# Antibody Fv mutants against a Bacteroidota heavy-metal-associated domain-containing protein

The target was a heavy-metal-associated domain-containing protein from Bacteroidota.

Target sequence: MKKNQVITAILLLIFSSLALNAQEKNKKELQTVKFETSIDCENCVNTIMKNVPFEKGVKDVKCDLTTKEVSIKYQEDKTSPEKLKRSIEKLGYTASEIKEKKKEEGSPQGKRQ

Starting Fv, numbered sequentially along each chain: VH: QVQLQESGPGLVKPSETLSLTCTVSGFSISDSDLHWVRQAPGKGLEWLGVIDSDGFDDYNTPFTSRLTISVDTSKNQFSLKLSSVTAADTAVYYCARALRGPFYHWGQGTLVTVSS VL: EIVLTQSPDFQSVTPKEKVTITCRASQSVYVTLHWYQQKPDQSPKLLIKHASDLLSGIPSRFSGSGSGTDFTLTINSLEAEDAATYYCQQRLSGIATFGQGTKLEIK

Modelled complex:
């Protein structure tokens, strides 16, 4: 390749990489899972919050002691509801996934919108 | 003997890319989250971002378009690149190791000055 | 973004006195609030994790308390070596933030 063509190709690759990185950072999607749990005290909440937020792929954790729910936002390529359920159970609490039904156009079964 | 050591140019020109490397020893990168934190002269601590040994990275919101953190586990190193720098990016840059949240180990810091 | 606000920004203190530094979070961080000490020209040093858990090797005159949004670092009998800047820090939602710092000087 001529030097001018190599320089042009390198600049295009650099520009494309910068555009992809910016787009990926701006378009990250998180999944949310909720668990009904056996948490029943502030120490239970503290135990969850000292551990679960630091599992790989976890981006947010909220505990509601009144409803006994733990809500987790996570990256689906790094973890899963099943792994997160096990993480809660390893801390000594029961956990059952709460499945929220989403409304979708044209179908009553878990179809894409 | 956990050690972290920042290295890189101490002077960077405006609009260029600031590039730093943290060399680590005394622990397994696979067991840790690795962070960058900076401190402008006379100012407080500012968290920049994190990376783990699997390449999962996350950034403080103002830096998401300019900052890239990467890891090379074969060299026990992780790196920071901050593009389009201005005088406001003049700071001491620290690398740090976290174990489940708090930052247990810090490098000694390296001053980077952004000036013509 | 969770904002951490420390009080006071600066305090001139006498040795042997009790010193109290506060950190207020803009929303609940539960107990995931940590305290660091930074002496001049040194790196930060972790003192207290999870609001109240004192690190090994830190003198017992340091203590921490609080949960939710209001946190306190206490030095029960100040020593001259405690002159430093103190920072609170949280990382609840992947994004870490620090308080603006509290500088303690000896009178």
């Amino acid at each position: 390749m001529k030097k001018n063509q190599v320089i042009t190709a390198i600049l295009l690759l650099i520009f494309s990489s910068l555009a992809l990185n910016a787009q990926e950072k701006n378009k990250k999607e998180l999944q949310t899972v909720k668990f009904e749990t056996s948490i029943d005290c502030e120490n239970c909440v503290n135990t969850i919050m000292k551990n679960v937020p630091f599992e790989k792929g976890v981006k947010d954790v909220k505990c509601d002691l009144t409803t006994k729910e733990v809500s987790i936002k996570y990256q689906e390529d790094k973890t899963s509801p099943e792994k997160l359920k096990r993480s809660i159970e390893k801390l000594g609490y029961t956990a059952s996934e709460i499945k929220e039904k989403k409304k979708e156009e044209g179908s009553p079964q878990g179809k894409r919108q | 003997q956990v050690q972290l050591q920042e290295s890189g140019p101490g002077l960077v020109k405006p609009s260029e890319t600031l590039s730093l490397t943290c060399t680590v020893s005394g622990f397994s990168i696979s067991d840790s989250d690795l962070h960058w934190v900076r401190q402008a002269p006379g100012k407080g601590l500012e968290w920049l971002g994190v990376i783990d040994s699997d390449g999962f990275d996350d950034y403080n919101t103002p830096f998401t378009s300019r900052l890239t953190i990467s890891v090379d586990t074969s060299k026990n190193q992780f790196s920071l690149k901050l593009s389009s720098v201005t005088a406001a990016d003049t700071a001491v840059y620290y690398c740090a190791r976290a174990l489940r949240g708090p930052f247990y180990h810090w490098g000694q810091g390296t001053l980077v000055t952004v000036s013509s | 973004e969770i904002v951490l606000t420390q009080s006071p920004d600066f305090q001139s203190v006498t040795p042997k006195e009790k010193v109290t530094i506060t950190c207020r979070a803009s929303q609940s961080v539960y107990v995931t609030l940590h305290w660091y000490q930074q002496k001049p020209d040194q790196s930060p040093k972790l003192l207290i994790k999870h609001a109240s858990d004192l690190l090994s090797g830190i003198p017992s005159r340091f203590s921490g308390s609080g949960s939710g949004t209001d946190f306190t670092l206490t030095i029960n009998s100040l020593e001259a070596e405690d002159a430093a800047t103190y920072y609170c820090q949280q990382r609840l939602s992947g994004i870490a933030t620090f308080g603006q710092g509290t500088k303690l000087e000896i009178k």

All structures and binding effects here were computed, and only experiments could confirm them.

## 1. VL Y30F

With VL Y30F in CDR-L1, predicted affinity fell below that of the starting design. The tyrosine had rested against target V45 and M49 and hydrogen-bonded to the backbone of target C63. Phenylalanine kept the nonpolar contacts but had no hydroxyl for that bond, and the pose shifted. The hydroxyl probably helped hold the loop in place. The starting design remained the running best.

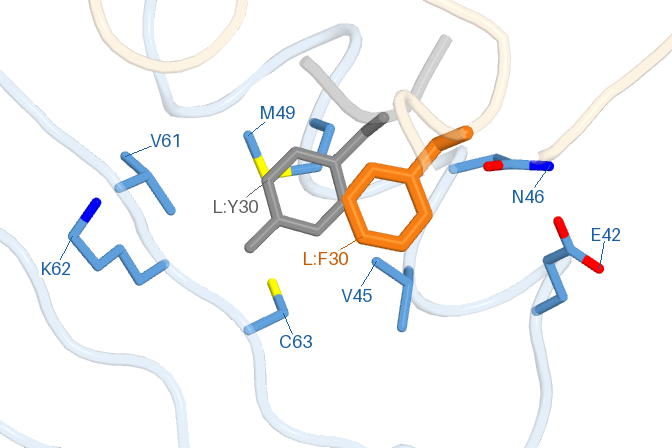
VL Y30F is shown with the old side chain in gray, the new one in orange, and target residues including V45, M49 and C63 in blue. Here and below, any dashes link polar atoms that lie close in one sampled model; the text counts only contacts that most of the models share.

## 2. VL G94R

The CDR-L3 mutant VL G94R was predicted to bind better and became the running best. Glycine had only grazed target K59, and arginine only grazed target V58. The pose moved, however, giving VH R100 a salt bridge to target E55 and bringing VL R91 against target F54. The benefit may have come through this rearrangement, since the new side chain made so little direct contact.

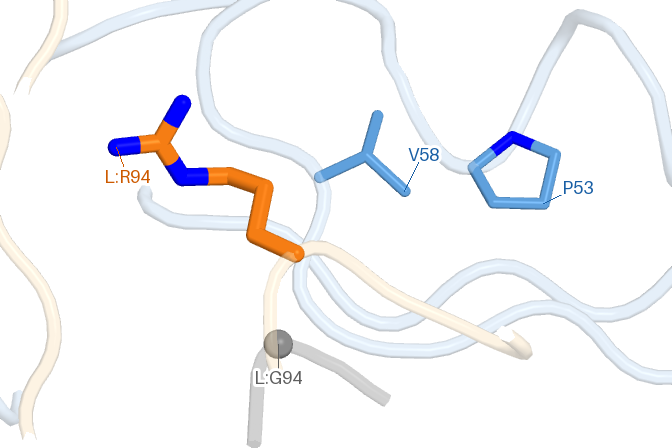
VL G94R is shown with target P53 and V58.

## 3. VH F56A

VH F56A in CDR-H2 left predicted affinity about unchanged and was not kept. The ring had lain against target K59, Q75 and K78, whereas alanine made no lasting contact. Losing a whole aromatic ring at no clear cost suggested that it gained little from this polar, lysine-rich surface.

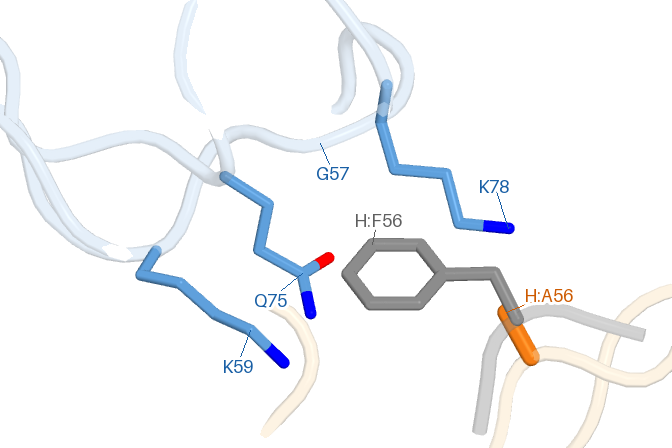
VH F56A is shown with target G57, K59, Q75 and K78.

## 4. VL T32L

Predicted affinity rose with VL T32L in CDR-L1, which joined VL G94R in the running best. Threonine had contacted target M49, and leucine reached both M49 and its helical neighbor K50. The longer, nonpolar side chain probably made a better partner for the methionine and the hydrocarbon stem of the lysine.

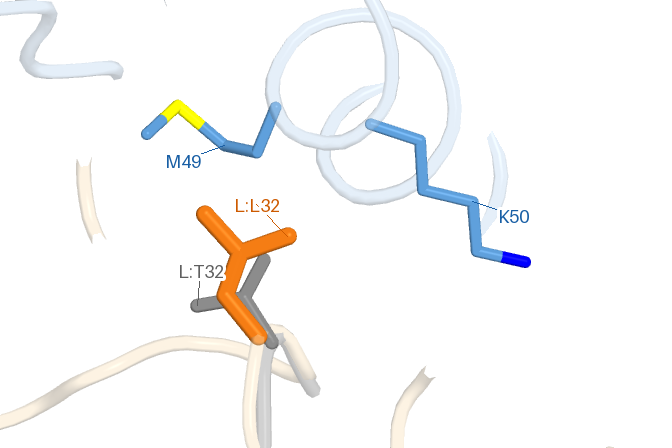
VL T32L appears beside target M49 and K50.

## 5. VL Y30Q

The predicted effect of VL Y30Q was strongly negative, so tyrosine stayed. Glutamine still touched target M49 but lost both the packing against target V45 and the hydrogen bond to the target C63 backbone. Although glutamine can form hydrogen bonds, it apparently lacked the reach and broad face of tyrosine. Together with VL Y30F, this suggested that both the ring and the hydroxyl mattered.

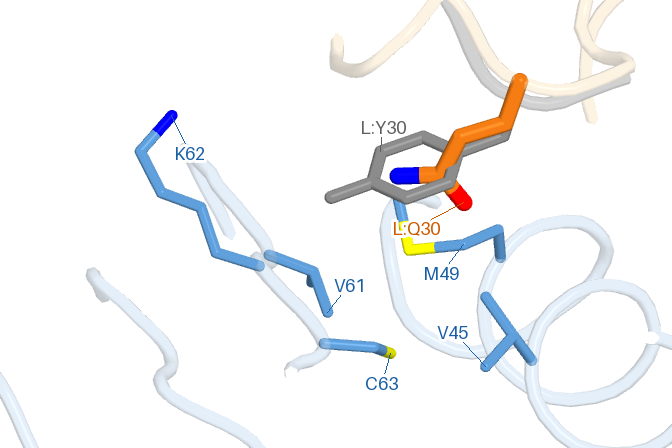
VL Y30Q is shown with target residues including V45, M49 and C63.

## 6. VL L92F

VL L92F in CDR-L3 was far inferior by the score and was dropped. Leucine had made only glancing contacts with target M49, P53 and F54, and phenylalanine made similarly faint ones with target M49, D60 and V61. These contacts did not explain so large a penalty, though the rigid ring may have fitted poorly in the space that leucine occupied.

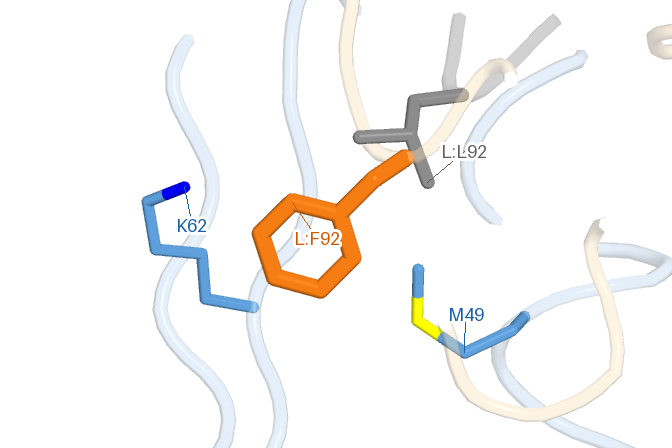
VL L92F appears with target M49 and K62.

## 7. VH R100E

Predicted affinity fell sharply with VH R100E in CDR-H3, and arginine was retained. It had hydrogen-bonded to the backbone of target N51, lain against target F54 and formed a salt bridge with target E55. Glutamate merely brushed target K50 and F54. Besides removing those interactions, the charge reversal probably introduced repulsion from target E55.

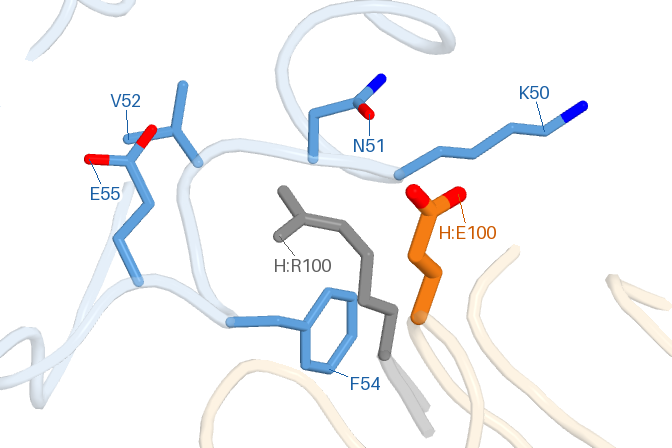
VH R100E is shown with target K50, N51, V52, F54 and E55.

## 8. VL D53Y

The CDR-L2 mutant VL D53Y was predicted to bind worse and was set aside. Aspartate had lightly touched target K50, while tyrosine found no consistent partner. The hydrogen bond from VL Y30 to the target C63 backbone also disappeared. Either that indirect loss or the removal of a negative charge near the lysine could have contributed.

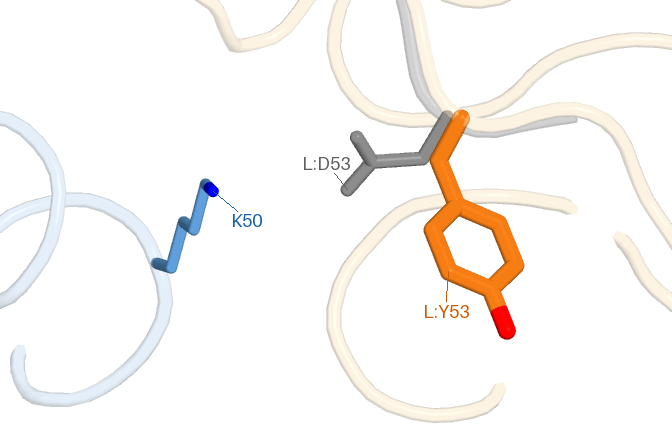
VL D53Y appears with target K50.

## 9. VH D52F

VH D52F in CDR-H2 had a roughly neutral predicted effect, leaving the running best as it was. Aspartate's salt bridge to target K56 was lost, and phenylalanine made no stable contact in its place. Elsewhere, VL R94 gained a hydrogen bond to the backbone of target V58. That bond may have offset the loss, or VH D54 may have been a sufficient partner for the lysine.

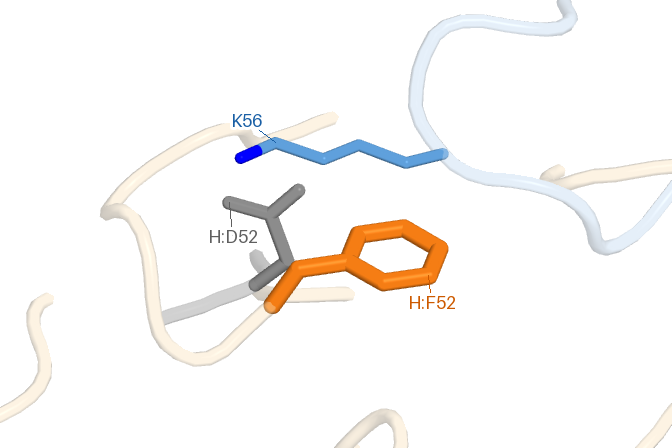
VH D52F is shown with target K56.

## 10. VH G101R

With VH G101R in CDR-H3, the Fv was predicted to bind far worse, so glycine stayed. Arginine packed against target P53 and F54, where glycine had scarcely reached F54, but the pose changed. VH D52 gained a salt bridge to target K59, and VH F56 met target L30. In exchange, the salt bridges from VH D54 to target K56 and from VH D58 to target K59 broke, as did the hydrogen bond from VH R100 to the target N51 backbone. The added bulk seemed to force a less favorable arrangement.

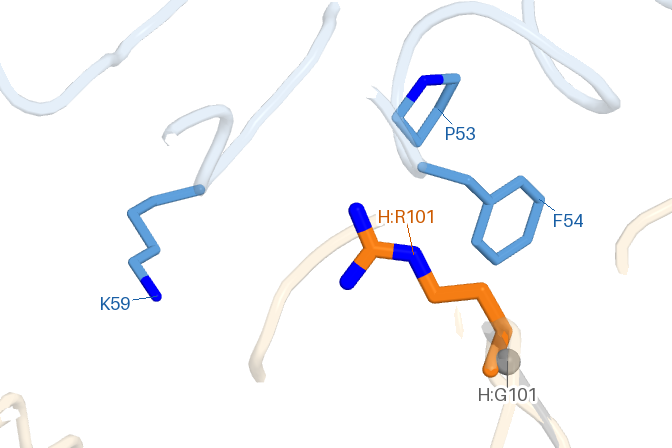
VH G101R is shown with target P53, F54 and K59, with the old binder laid onto the new pose.

## 11. VL L32Y

VL L32Y was far inferior to the running best by the score and was not carried forward. Leucine had sat against target M49 and K50, but the tyrosine mutant could not be placed reliably on the target, so its contacts were unknown. The ring may have been too large for the site, although no dependable structure supported that reading.

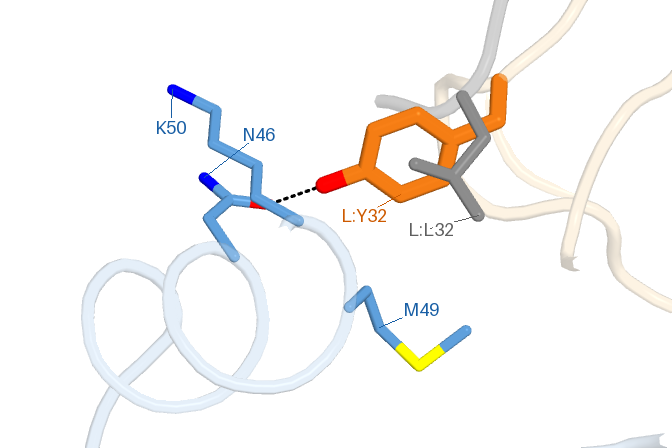
VL L32Y appears with target N46, M49 and K50.

## 12. VL V31R

The predicted effect of VL V31R in CDR-L1 was negative, and valine was kept. Both side chains lay against target N46, so the contacts did not account for the difference. A long, flexible arginine may have cost more to hold still, and its charge may have been unwelcome near target K50.

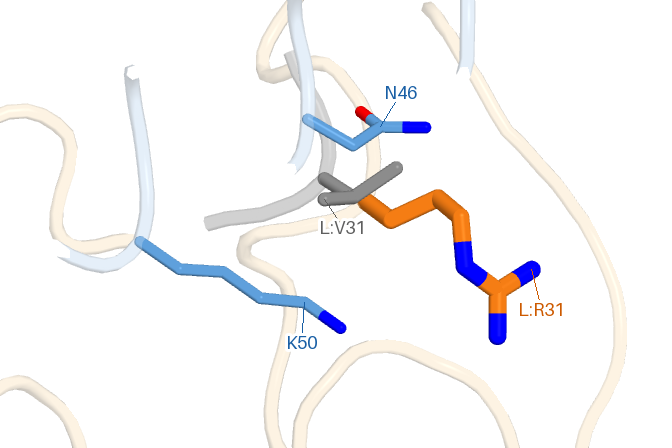
VL V31R is shown with target N46 and K50.

## 13. VH R100I

Predicted affinity fell steeply with VH R100I, which was discarded. Isoleucine preserved the contact with target F54 but replaced neither the hydrogen bond to the target N51 backbone nor the salt bridge to target E55. A branched, nonpolar side chain was apparently a poor match for these polar neighbors, perhaps because it screened them from water without offering a bond in return.

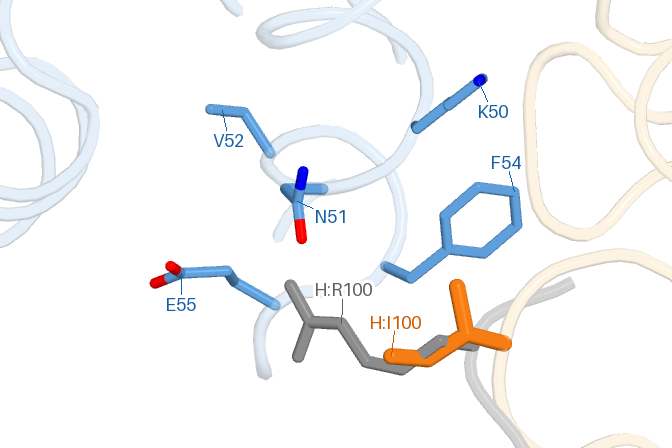
VH R100I appears with target residues including N51, F54 and E55.

## 14. VL V31T

VL V31T was predicted to bind worse, so the running best stood. Threonine has nearly the shape of valine and kept the contact with target N46, leaving no obvious structural cause. Since arginine had also fared worse, the position may have preferred a compact, nonpolar side chain.

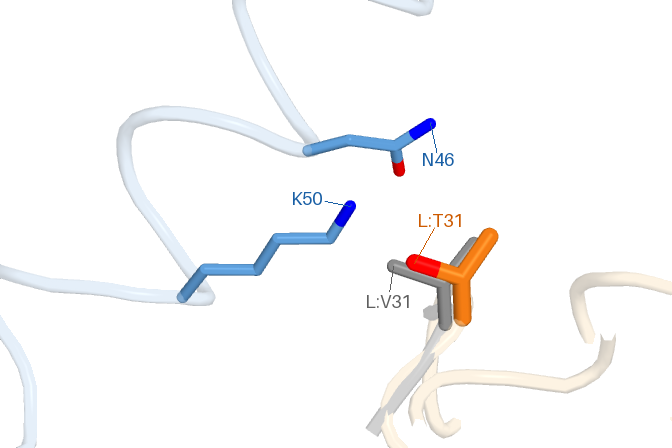
VL V31T is shown with target N46 and K50.

## 15. VH F56D

VH F56D was superior by the score and entered the running best alongside VL T32L and G94R. Phenylalanine had rested on target G57, K59 and Q75, while aspartate only skimmed target K59, Q75 and K78. Alanine had made little difference in an earlier background, so removing the ring was unlikely to be the whole explanation. More plausibly, the negative charge suited the nearby lysines even without a persistent salt bridge.

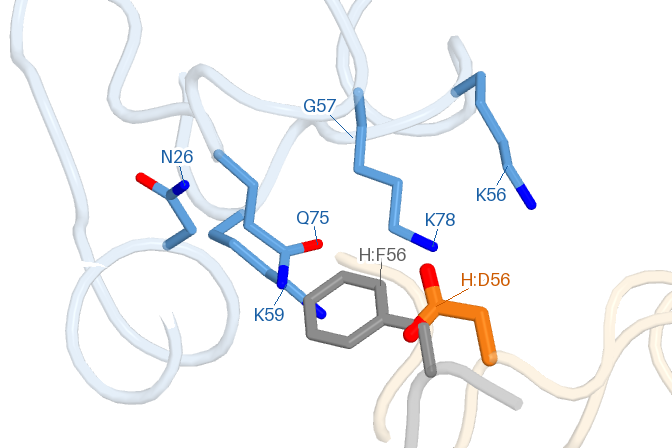
VH F56D appears with target residues including G57, K59, Q75 and K78.

## 16. VL S93D

Predicted affinity fell with VL S93D in CDR-L3, and serine was retained. Serine had lightly touched target P53, F54 and K59. Aspartate settled against target K59 but also came close to the negatively charged target D60, and VL R91 lost its contact with target F54. Repulsion and lost packing probably outweighed any attraction to the lysine.

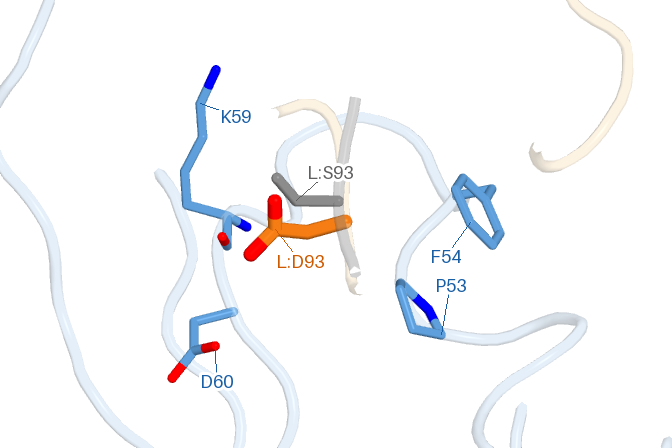
VL S93D is shown with target P53, F54, K59 and D60.

## 17. VH R100S

VH R100S was predicted to bind about as well as the running best and was not adopted. Arginine had hydrogen-bonded to both the backbone and side chain of target N51 and paired with target E55, whereas serine simply lay against target F54. The contacts did not explain why this cost so little when glutamate and isoleucine had cost so much. A small polar residue may have avoided both repulsion and nonpolar bulk, although this mutant also differed from those two in carrying VH F56D.

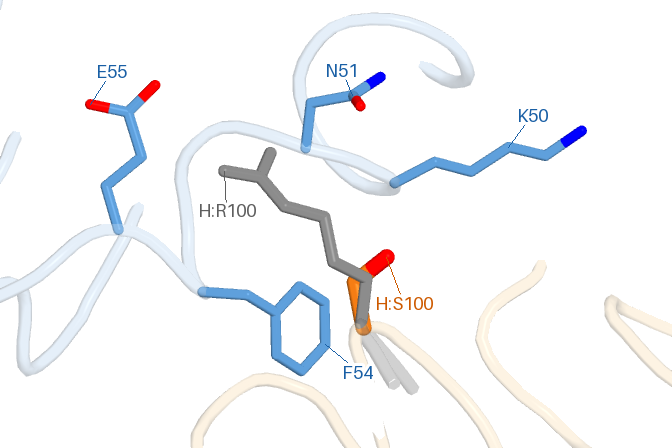
VH R100S appears with target K50, N51, F54 and E55.

## 18. VL L32Y

VL L32Y, now tested with VH F56D present, again had a strongly negative predicted effect and was rejected. Tyrosine kept leucine's contacts with target M49 and K50 and added a hydrogen bond to the target N46 backbone. However, VL Y30 lost its bond to the target C63 backbone, VL V31 came away from target N46, and VL H50 came away from target K50. The larger ring appeared to make room for itself at the expense of its neighbors.

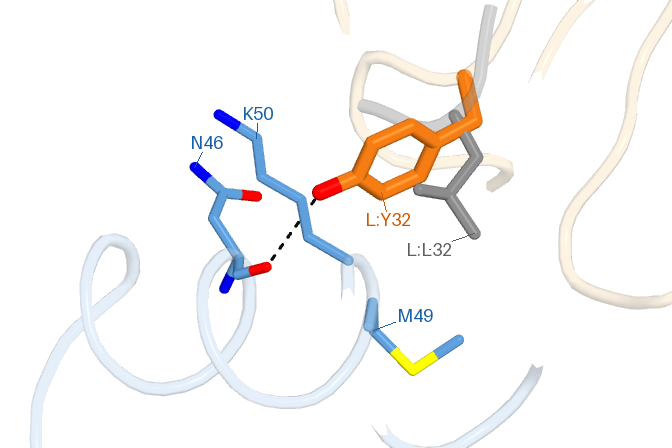
VL L32Y is shown with target N46, M49 and K50.

## The overall best and what the predictions favored

The best design was mutant 15, carrying VH F56D, VL T32L and VL G94R. It was predicted to bind far better than the starting Fv, and its interface was modelled with confidence.

Final Fv: VH: QVQLQESGPGLVKPSETLSLTCTVSGFSISDSDLHWVRQAPGKGLEWLGVIDSDGDDDYNTPFTSRLTISVDTSKNQFSLKLSSVTAADTAVYYCARALRGPFYHWGQGTLVTVSS VL: EIVLTQSPDFQSVTPKEKVTITCRASQSVYVLLHWYQQKPDQSPKLLIKHASDLLSGIPSRFSGSGSGTDFTLTINSLEAEDAATYYCQQRLSRIATFGQGTKLEIK

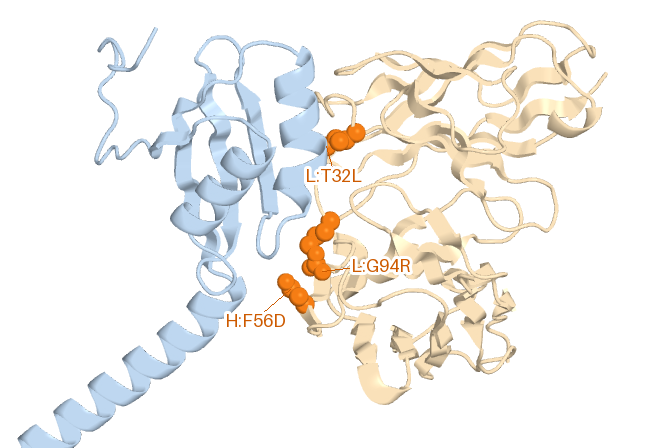
The whole final complex is shown with the target in pale blue, the binder in pale orange, and the side chains that differ from the start as orange spheres.

Against the helical surface of target V45, N46, M49 and K50, the predictions favored closely sized, mostly nonpolar side chains. That meant tyrosine at VL 30, with its hydroxyl reaching the target C63 backbone, valine at VL 31 and leucine at VL 32. VL H50 and R91 added packing against target K50 and F54, respectively, though neither was varied. Aspartate was preferred to tyrosine at VL 53.

Facing target K56, K59 and K78, the predictions favored an acidic CDR-H2. VH D52 and D54 paired with target K56, VH D58 paired with target K59, and VH D56 added charge nearby, although VH D52 proved replaceable. Arginine was preferred to glycine at VL 94, possibly through its effect on the pose, despite ending up near the like charge of target K59. At VH 100, arginine engaged target N51 and E55, but serine did about as well.

The predictions disfavored aromatic rings at VL 32 and VL 92, arginine in place of VH G101, and isoleucine at VH 100. They also disfavored acidic residues at VH 100 and VL 93, near target E55 and D60. Even on this lysine-rich target, added negative charge seemed to help only where the target's own acidic residues were out of the way.